# Tuning a nanobody against an Lcl C-terminal domain-containing protein

The target is an Lcl C-terminal domain-containing protein from Flavobacteriaceae.

Target sequence: MKQKLNILLAFLLLTTVNSFAQGKGDTTTKYSIGQNVPELGGIVFYLDATGKHGLVCAPQDQSTGSQWHYGAFTNTKSYDSIVGTGKANTSKIIVSQGVKPYAAKLCYDLELNGFSDWYLPSKKELSLMFSNIGRGAKSPNTNIGNFASDFYWSSTELDLNFAWAQYFLIGNIFTDLKNHECRVRAVRSF

Starting nanobody, numbered sequentially rather than by an antibody scheme: QVQLQESGGGLVQAGGSLRLSCAASGFDVSNYIMGWYRQAPGKEREFVAWIFTRGFTAYADSVKGRFTISRDNAKNTVYLQMNSLKPEDTAVYYCARKGTREGRTRYYWGQGTQVTVSS

Computed backbone of the complex, before any changes:
Amino acid sequence: MKQKLNILLAFLLLTTVNSFAQGKGDTTTKYSIGQNVPELGGIVFYLDATGKHGLVCAPQDQSTGSQWHYGAFTNTKSYDSIVGTGKANTSKIIVSQGVKPYAAKLCYDLELNGFSDWYLPSKKELSLMFSNIGRGAKSPNTNIGNFASDFYWSSTELDLNFAWAQYFLIGNIFTDLKNHECRVRAVRSF
Amino acid sequence: QVQLQESGGGLVQAGGSLRLSCAASGFDVSNYIMGWYRQAPGKEREFVAWIFTRGFTAYADSVKGRFTISRDNAKNTVYLQMNSLKPEDTAVYYCARKGTREGRTRYYWGQGTQVTVSS
């Protein structure tokens, strides 16, 4: 009886929170874009409509240069490019490519700030890092993520040979050969 | 051995044009992100242009519409066509190749070629 009531209350609380947060501005959020939040492990660069869930990036890069592939070109089928897909992409890359060091593996193996659920951002998640806390952000958030003016990998695969990346000096989104080196910045969802 | 050799620099009047060349050896330019950086006296080396492996290009805002990066894969050469030159474009121009896993170097640089734009 207590567990059924707890489940019902949790379900009711979830539905009312979702309904309450829809269409509300920053005045209803616990967190703000650009905020460094130690209890989340990093810097907030995405918030959902409730303002209570989103994405943080690690405070620093995990590599100044890593390749996307493990030493050979393979299809990993990590094709999803939207917000919320980077973790699944990272898992697909790990399953396909295994234990050698590469961009997704560095994020997957990362233990930082009390968390071990870090992943390589999807194409869109990476783009939001640039636009919200990178050099593309408006004052006062301009490059509050402390990104290098360099190339960063996403977890989004184009095909056998290419994966998506972004140039963080000016924001160009492009594909690069998987054996090329780009910087790695891990993210996690909360 | 990765080698990059720039040429085509010189003295030019404001409003003039130059074409820089970067002859590459030891690799195929079509397989790498290739580009140009420049360094004026007393300043940091700054980005000018990239040409990506699939042919897309990117430019610094200060040169957009005036400069064009291109490559000739048969000659293994990258070019920078510089039009409507300004005194502010005076710098040493460096050809760049983005590094890969095999190299320990993040970027490979040429020796540079001087461009001087007089008023």

Every structure and outcome here comes from a structure prediction model, and no binding was measured.

## 1. Arg106 to Ile

Mutating Arg106 to Ile in the nanobody's CDR3 loop makes predicted binding much weaker than for the starting design. The arginine forms a salt bridge with target Asp150 and lies against target Thr64, hydrogen bonding to its backbone, though it also sits near the like charge of target Arg183. Isoleucine cannot make those polar bonds, which may be why the model finds no reliable placement for this design.

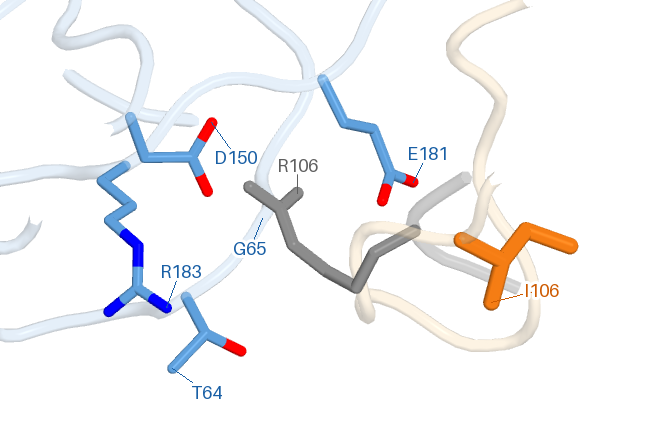
Arg106 to Ile near target Thr64, Asp150 and Arg183, with the old side chain in gray, the new one in orange and target residues in blue. In every panel, a dashed line is a polar contact in that particular model; only those that persist from model to model count as bonds in the text.

## 2. Phe52 to Ser and Arg101 to Gln

With Phe52 to Ser in CDR2 and Arg101 to Gln in CDR3, the design scores far below the start, and its position on the target becomes uncertain. Phe52 rests against the rings of target Phe151 and Phe174, whereas Arg101 only grazes target Glu181. Lost aromatic packing is the likelier cause, although the mutations are not tested separately.

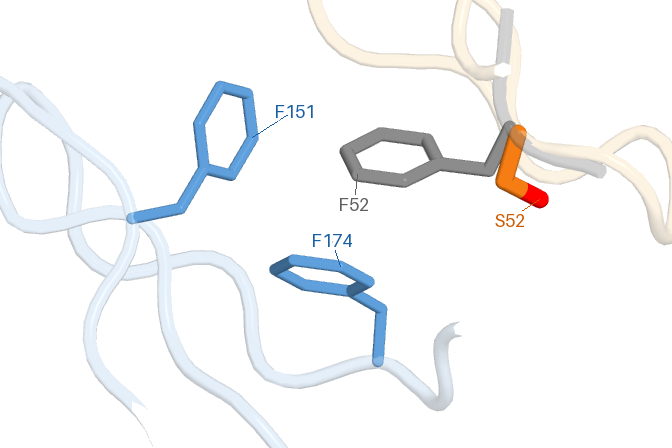
Phe52 to Ser, laid onto the earlier design's pose, with target Phe151 and Phe174.

## 3. Asn31 to Met and Thr100 to Tyr

Pairing Asn31 to Met in CDR1 with Thr100 to Tyr in CDR3 has a strongly negative predicted effect. Both original residues meet target His180, Asn31 through a backbone hydrogen bond and Thr100 through packing. Larger side chains may crowd this spot, but the modelled complex is too uncertain to tell.

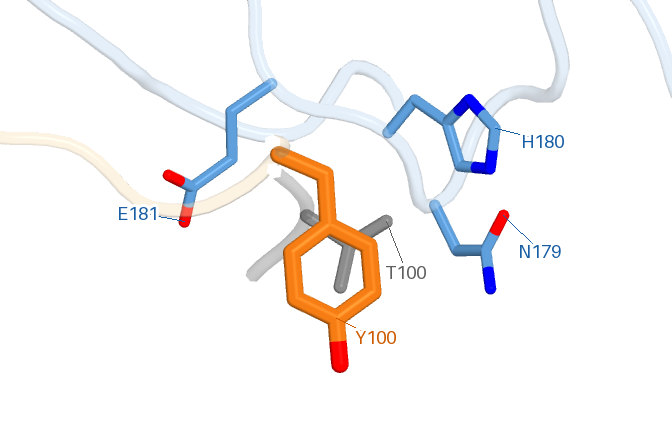
Thr100 to Tyr beside target Asn179, His180 and Glu181.

## 4. Thr53 to Val and Glu102 to Ser

Thr53 to Val in CDR2 and Glu102 to Ser in CDR3 together improve predicted binding, making this the best design so far. Valine replaces threonine's hydroxyl with a methyl, and glancing contacts become packing against target Phe162 and Leu177. Where Glu102 has no lasting partner, Ser102 hydrogen bonds to the backbone of target Thr64, rests on target Gly65 and makes a backbone hydrogen bond to target Glu181.

Either mutation could account for the gain. Elsewhere, nanobody Thr57 adds a backbone hydrogen bond to target Asn172, while nanobody Lys98 loses its salt bridge with target Asp176.

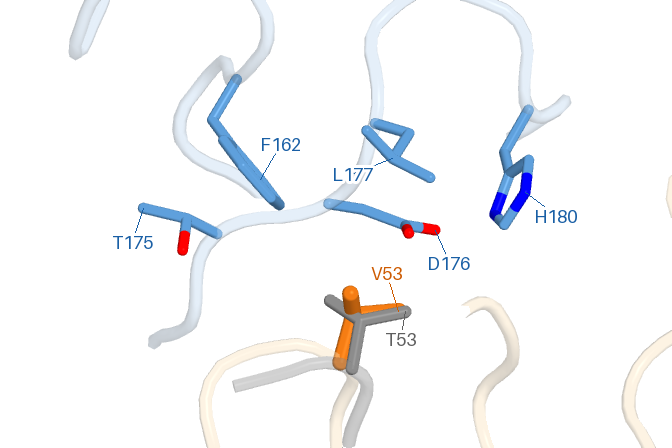
Thr53 to Val among target Phe162, Thr175 and Leu177.

## 5. Ile33 to Lys and Phe52 to Tyr

Adding Ile33 to Lys in CDR1 and Phe52 to Tyr gives a design that scores below the best design so far. Both new residues still lie against target Phe151 and Phe174. Lys33 gains a salt bridge with target Asp176, and Tyr52 a hydrogen bond to target Asn172. However, nanobody Phe56, Thr57 and Lys98 lose contacts with target Phe174, Asn172 and Glu181, respectively, which may outweigh the new bonds.

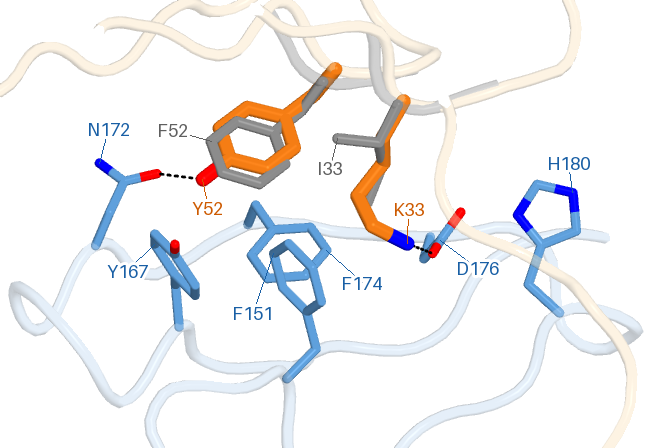
Phe52 to Tyr and Ile33 to Lys with target Phe151, Asn172, Phe174 and Asp176.

## 6. Ile33 to Lys and Arg106 to Glu

When Ile33 to Lys comes with Arg106 to Glu, predicted binding is stronger, and both mutations are carried forward. Lys33 lies against target Phe151 and pairs with target Asp176. Arg106 has had no steady contact since design 4, while Glu106 forms a salt bridge with target Arg183, despite sitting near the like charge of target Asp150.

Nanobody Lys98 also picks up a salt bridge with that aspartate. Better charge pairing plausibly offsets the hydrogen bonds lost at nanobody Thr57, Lys98 and Ser102.

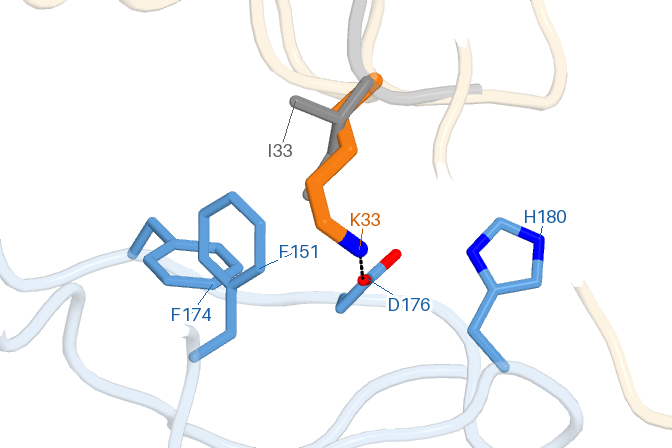
Ile33 to Lys beside target Phe151, Phe174 and Asp176.

## 7. Phe52 to Asn and Tyr59 to Asp

A design with Phe52 to Asn and Tyr59 to Asp, both in CDR2, is much less likely to bind, by the model, and has no dependable pose. Tyr59 only brushes target Ile170, so suspicion falls on removing the ring that meets target Phe151 and Phe174. As in design 2, a small polar residue seems a poor match for that patch, though the second mutation may contribute.

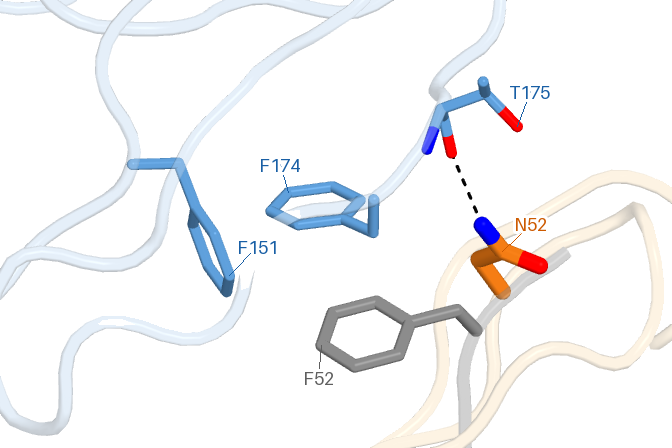
Phe52 to Asn facing target Phe151, Phe174 and Thr175.

## 8. Lys33 to Ile

Changing Lys33 to Ile on its own sharply reduces predicted binding. Isoleucine touches target Phe174, but gives up the lysine's packing on target Phe151 and its salt bridge with target Asp176. The bridge from nanobody Lys98 to target Asp150 also goes. The hydrogen bonds lost in design 6 return without rescuing the result, so this single mutation shows how much Lys33 contributes when Glu106 is present.

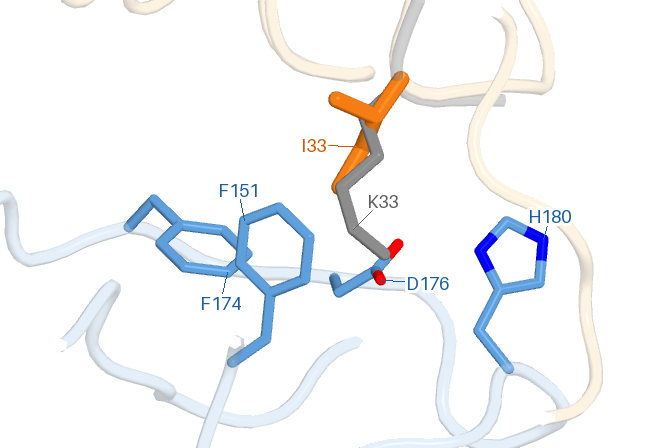
Lys33 to Ile with target Phe151, Phe174 and Asp176.

## 9. Ala58 to Gln

Ala58 to Gln in CDR2 scores far below the best design so far. Alanine's methyl group sits directly against target Asn172, and with glutamine there the model cannot settle on a binding arrangement. A reasonable inference is that this position has little room for a longer side chain.

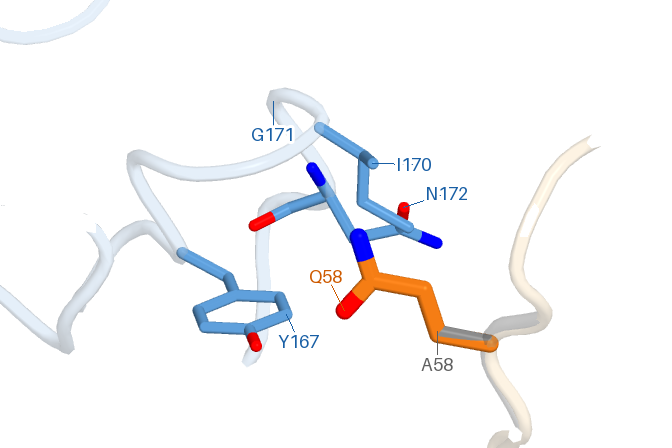
Ala58 to Gln, laid onto the earlier design's pose, near target Tyr167, Ile170 and Asn172.

## 10. Arg54 to Leu and Arg101 to Asp

The predicted effect of Arg54 to Leu in CDR2 plus Arg101 to Asp is strongly negative. Arg54 stretches across target Leu158 and Phe162, while the shorter leucine reaches only Phe162. Asp101 loses the backbone hydrogen bond that Arg101 makes to target Glu181. Removing positive charges and adding a negative one probably suits this acidic part of the target poorly.

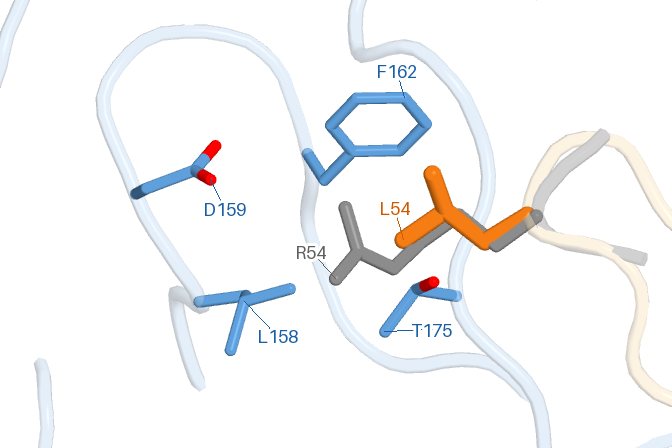
Arg54 to Leu near target Leu158, Asp159 and Phe162.

## 11. Ala58 to Lys and Tyr107 to Arg

Combining Ala58 to Lys with Tyr107 to Arg in CDR3 leaves predicted binding much weaker, with no trustworthy pose. Tyr107 makes only light contact with target Asp150 and Phe151 in the best design so far. A long lysine beside target Asn172 fits the crowding suggested by design 9, but the new arginine could also be responsible.

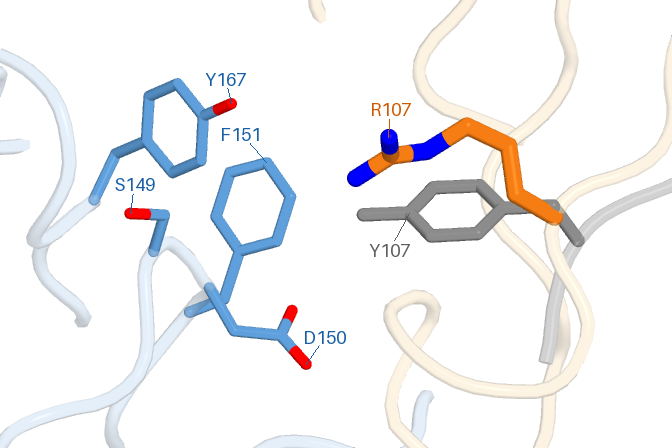
Tyr107 to Arg near target Ser149, Asp150 and Phe151.

## 12. Phe56 to Glu

Phe56 to Glu in CDR2 scores above the best design so far and takes its place. Phe56 has no steady target contact at this stage, and glutamate merely skims target Phe174 and Thr175. Over in CDR3, nanobody Arg101 gains packing against target Gly65. Replacing an unused hydrophobic ring with a water-friendly side chain may help, but the local contacts do not clearly explain the gain.

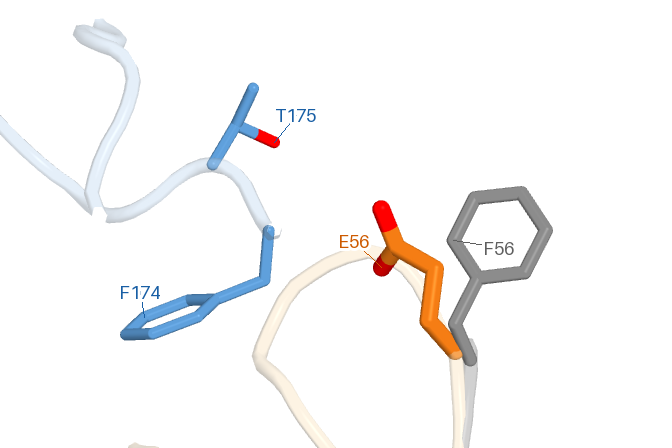
Phe56 to Glu beside target Phe174 and Thr175.

## 13. Trp50 to Val and Gly99 to Lys

With Trp50 to Val in CDR2 and Gly99 to Lys in CDR3, predicted binding is reduced. The broad tryptophan ring covers target Phe151 and Tyr167 and hydrogen bonds to the tyrosine, whereas valine holds neither. Position 99 has no lasting contact before or after. Nanobody Gly103 and Thr105 gain hydrogen bonds to the target, but these apparently cannot make up for the lost packing, which includes that of nanobody Phe52 on target Phe151.

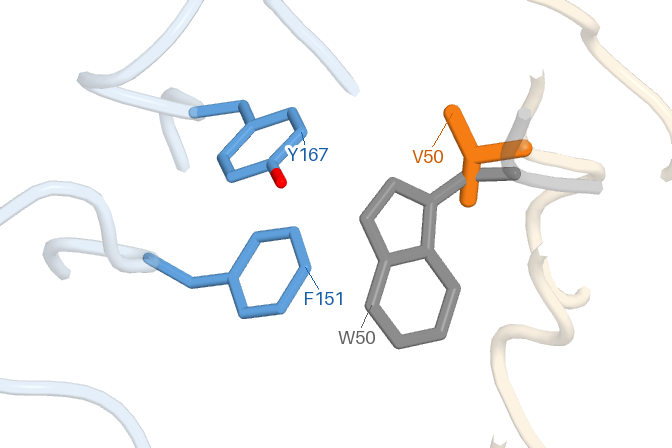
Trp50 to Val facing target Phe151 and Tyr167.

## 14. Asp28 to Thr

Asp28 to Thr in CDR1 leaves predicted binding essentially unchanged. Neither residue engages the target in a sustained way, which probably explains why removing the charge matters so little. The best design so far keeps Asp28.

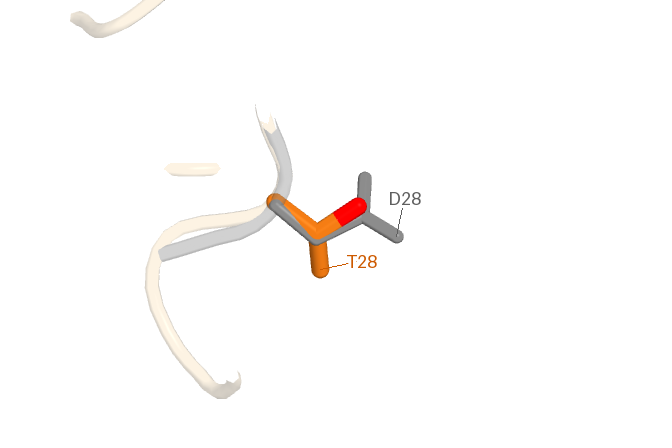
Asp28 to Thr, with no target residue close enough to draw.

## 15. Arg54 to Leu and Arg101 to Asp, with Glu56 present

Arg54 to Leu and Arg101 to Asp, now applied to the design carrying Glu56, make the nanobody less likely to bind, by the model. Leu54 keeps target Phe162 but loses the arginine's packing on target Leu158 and hydrogen bond to target Thr175. Asp101 lets go of target Gly65. This time it retains the backbone hydrogen bond to target Glu181, but brings its own negative charge close to that glutamate, where repulsion is likely.

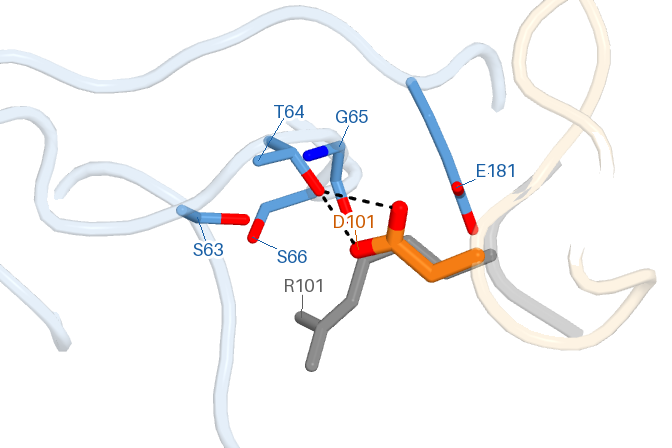
Arg101 to Asp near target Thr64, Gly65 and Glu181.

## 16. Ala58 to Val and Thr100 to Arg

Ala58 to Val together with Thr100 to Arg has a negative predicted effect. Valine touches target Ile170 as well as Asn172, and arginine adds a salt bridge to the packing that Thr100 already has with target Glu181. These added contacts do not explain the drop, though it is consistent with a preference for alanine at position 58.

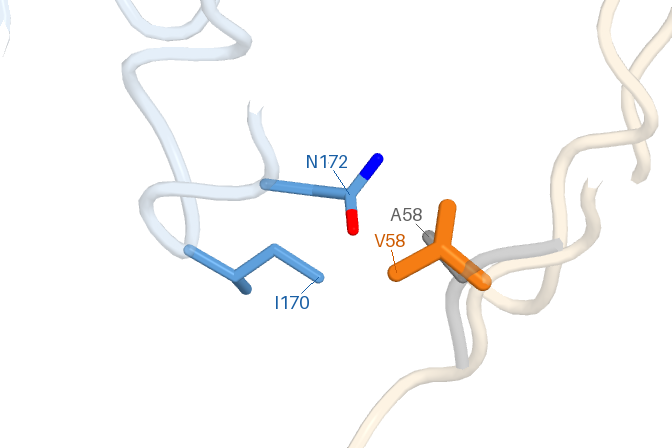
Ala58 to Val against target Ile170 and Asn172.

## 17. Lys33 to Ile, with Glu56 present

Repeating Lys33 to Ile in the design carrying Glu56 makes predicted binding weaker. Here both side chains rest on target Phe151 and Phe174, so the main local difference is the missing salt bridge with target Asp176. That points to the lysine's charge as the useful feature, although nanobody Tyr32 and Thr100 also slip away from target His180 and Glu181.

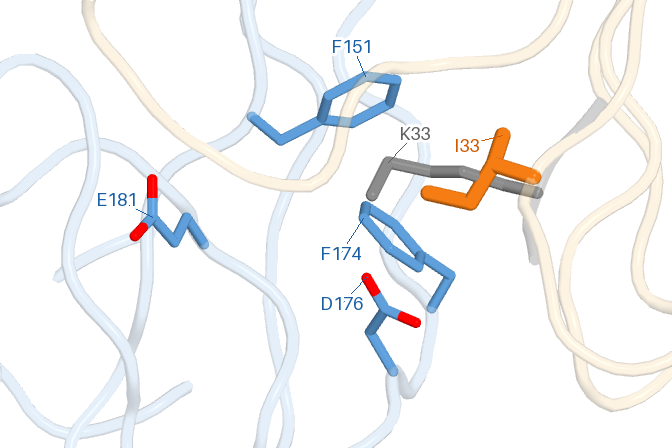
Lys33 to Ile among target Phe151, Phe174, Asp176 and Glu181.

## 18. Ala58 to Tyr and Thr100 to Lys

The design with Ala58 to Tyr and Thr100 to Lys scores far below the best design so far. Tyr58 stays against target Asn172 and hydrogen bonds to the backbone of target Ile173. Lys100 forms a salt bridge with target Glu181, while nanobody Arg101 loses its backbone hydrogen bond to that residue. Bulk at position 58 may again be costly, but the contacts alone do not account for so large a fall.

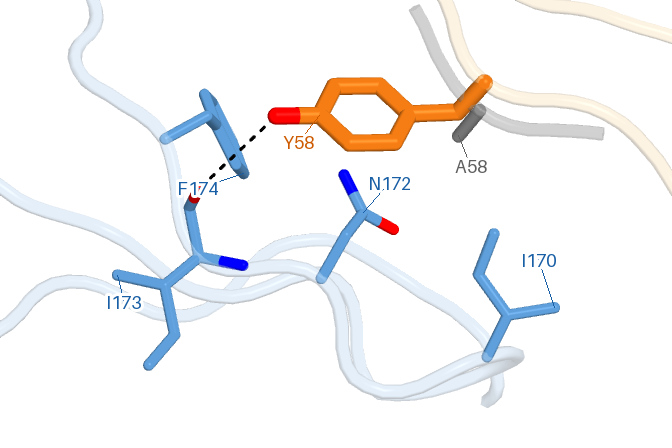
Ala58 to Tyr near target Ile170, Asn172 and Ile173.

## What this target wants from a binder

The best design overall is design 12, which scores far above the start and has a confidently predicted interface. It carries Ile33 to Lys, Thr53 to Val, Phe56 to Glu, Glu102 to Ser and Arg106 to Glu.

Its sequence: QVQLQESGGGLVQAGGSLRLSCAASGFDVSNYKMGWYRQAPGKEREFVAWIFVRGETAYADSVKGRFTISRDNAKNTVYLQMNSLKPEDTAVYYCARKGTRSGRTEYYWGQGTQVTVSS

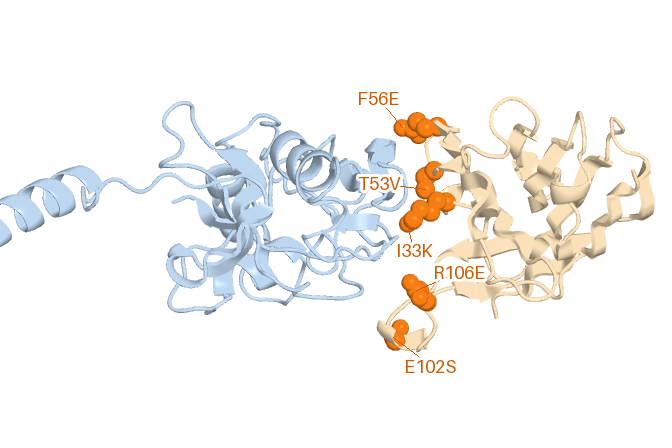
The whole final complex, with the target in pale blue, the nanobody in pale orange and side chains that differ from the start as orange spheres.

The predictions favor an aromatic core. Nanobody Trp50 and Phe52 cover target Phe151, Tyr167 and Phe174, while framework Phe47 meets target Tyr167, Leu169 and Ile170. Alongside them, a small hydrophobic Val53 fits against target Phe162 and Leu177, and a long Arg54 reaches target Leu158 and Thr175.

Around that core, the model prefers well-placed positive charge. The clearest case is Lys33, whose chain lies on the aromatic patch while its tip pairs with target Asp176. Nanobody Lys98 pairs similarly with target Asp150. Nanobody Asn31 and Tyr32 hold target His180, and Thr100 and Arg101 meet target Glu181. Glutamate is favored over phenylalanine at position 56 despite little contact. The case for Ser102 and Glu106 is less certain, since neither is tested alone and the Glu106 salt bridge does not persist in the final interface.

The predictions argue against enlarging Ala58, since every design that does so scores lower. With the caution that these mutations come in pairs, they also disfavor shrinking Trp50 or Phe52, enlarging Thr100, and trading Arg54 and Arg101 for leucine and aspartate. An extra salt bridge or hydrogen bond is not enough by itself, as several designs gain one and still have weaker predicted binding.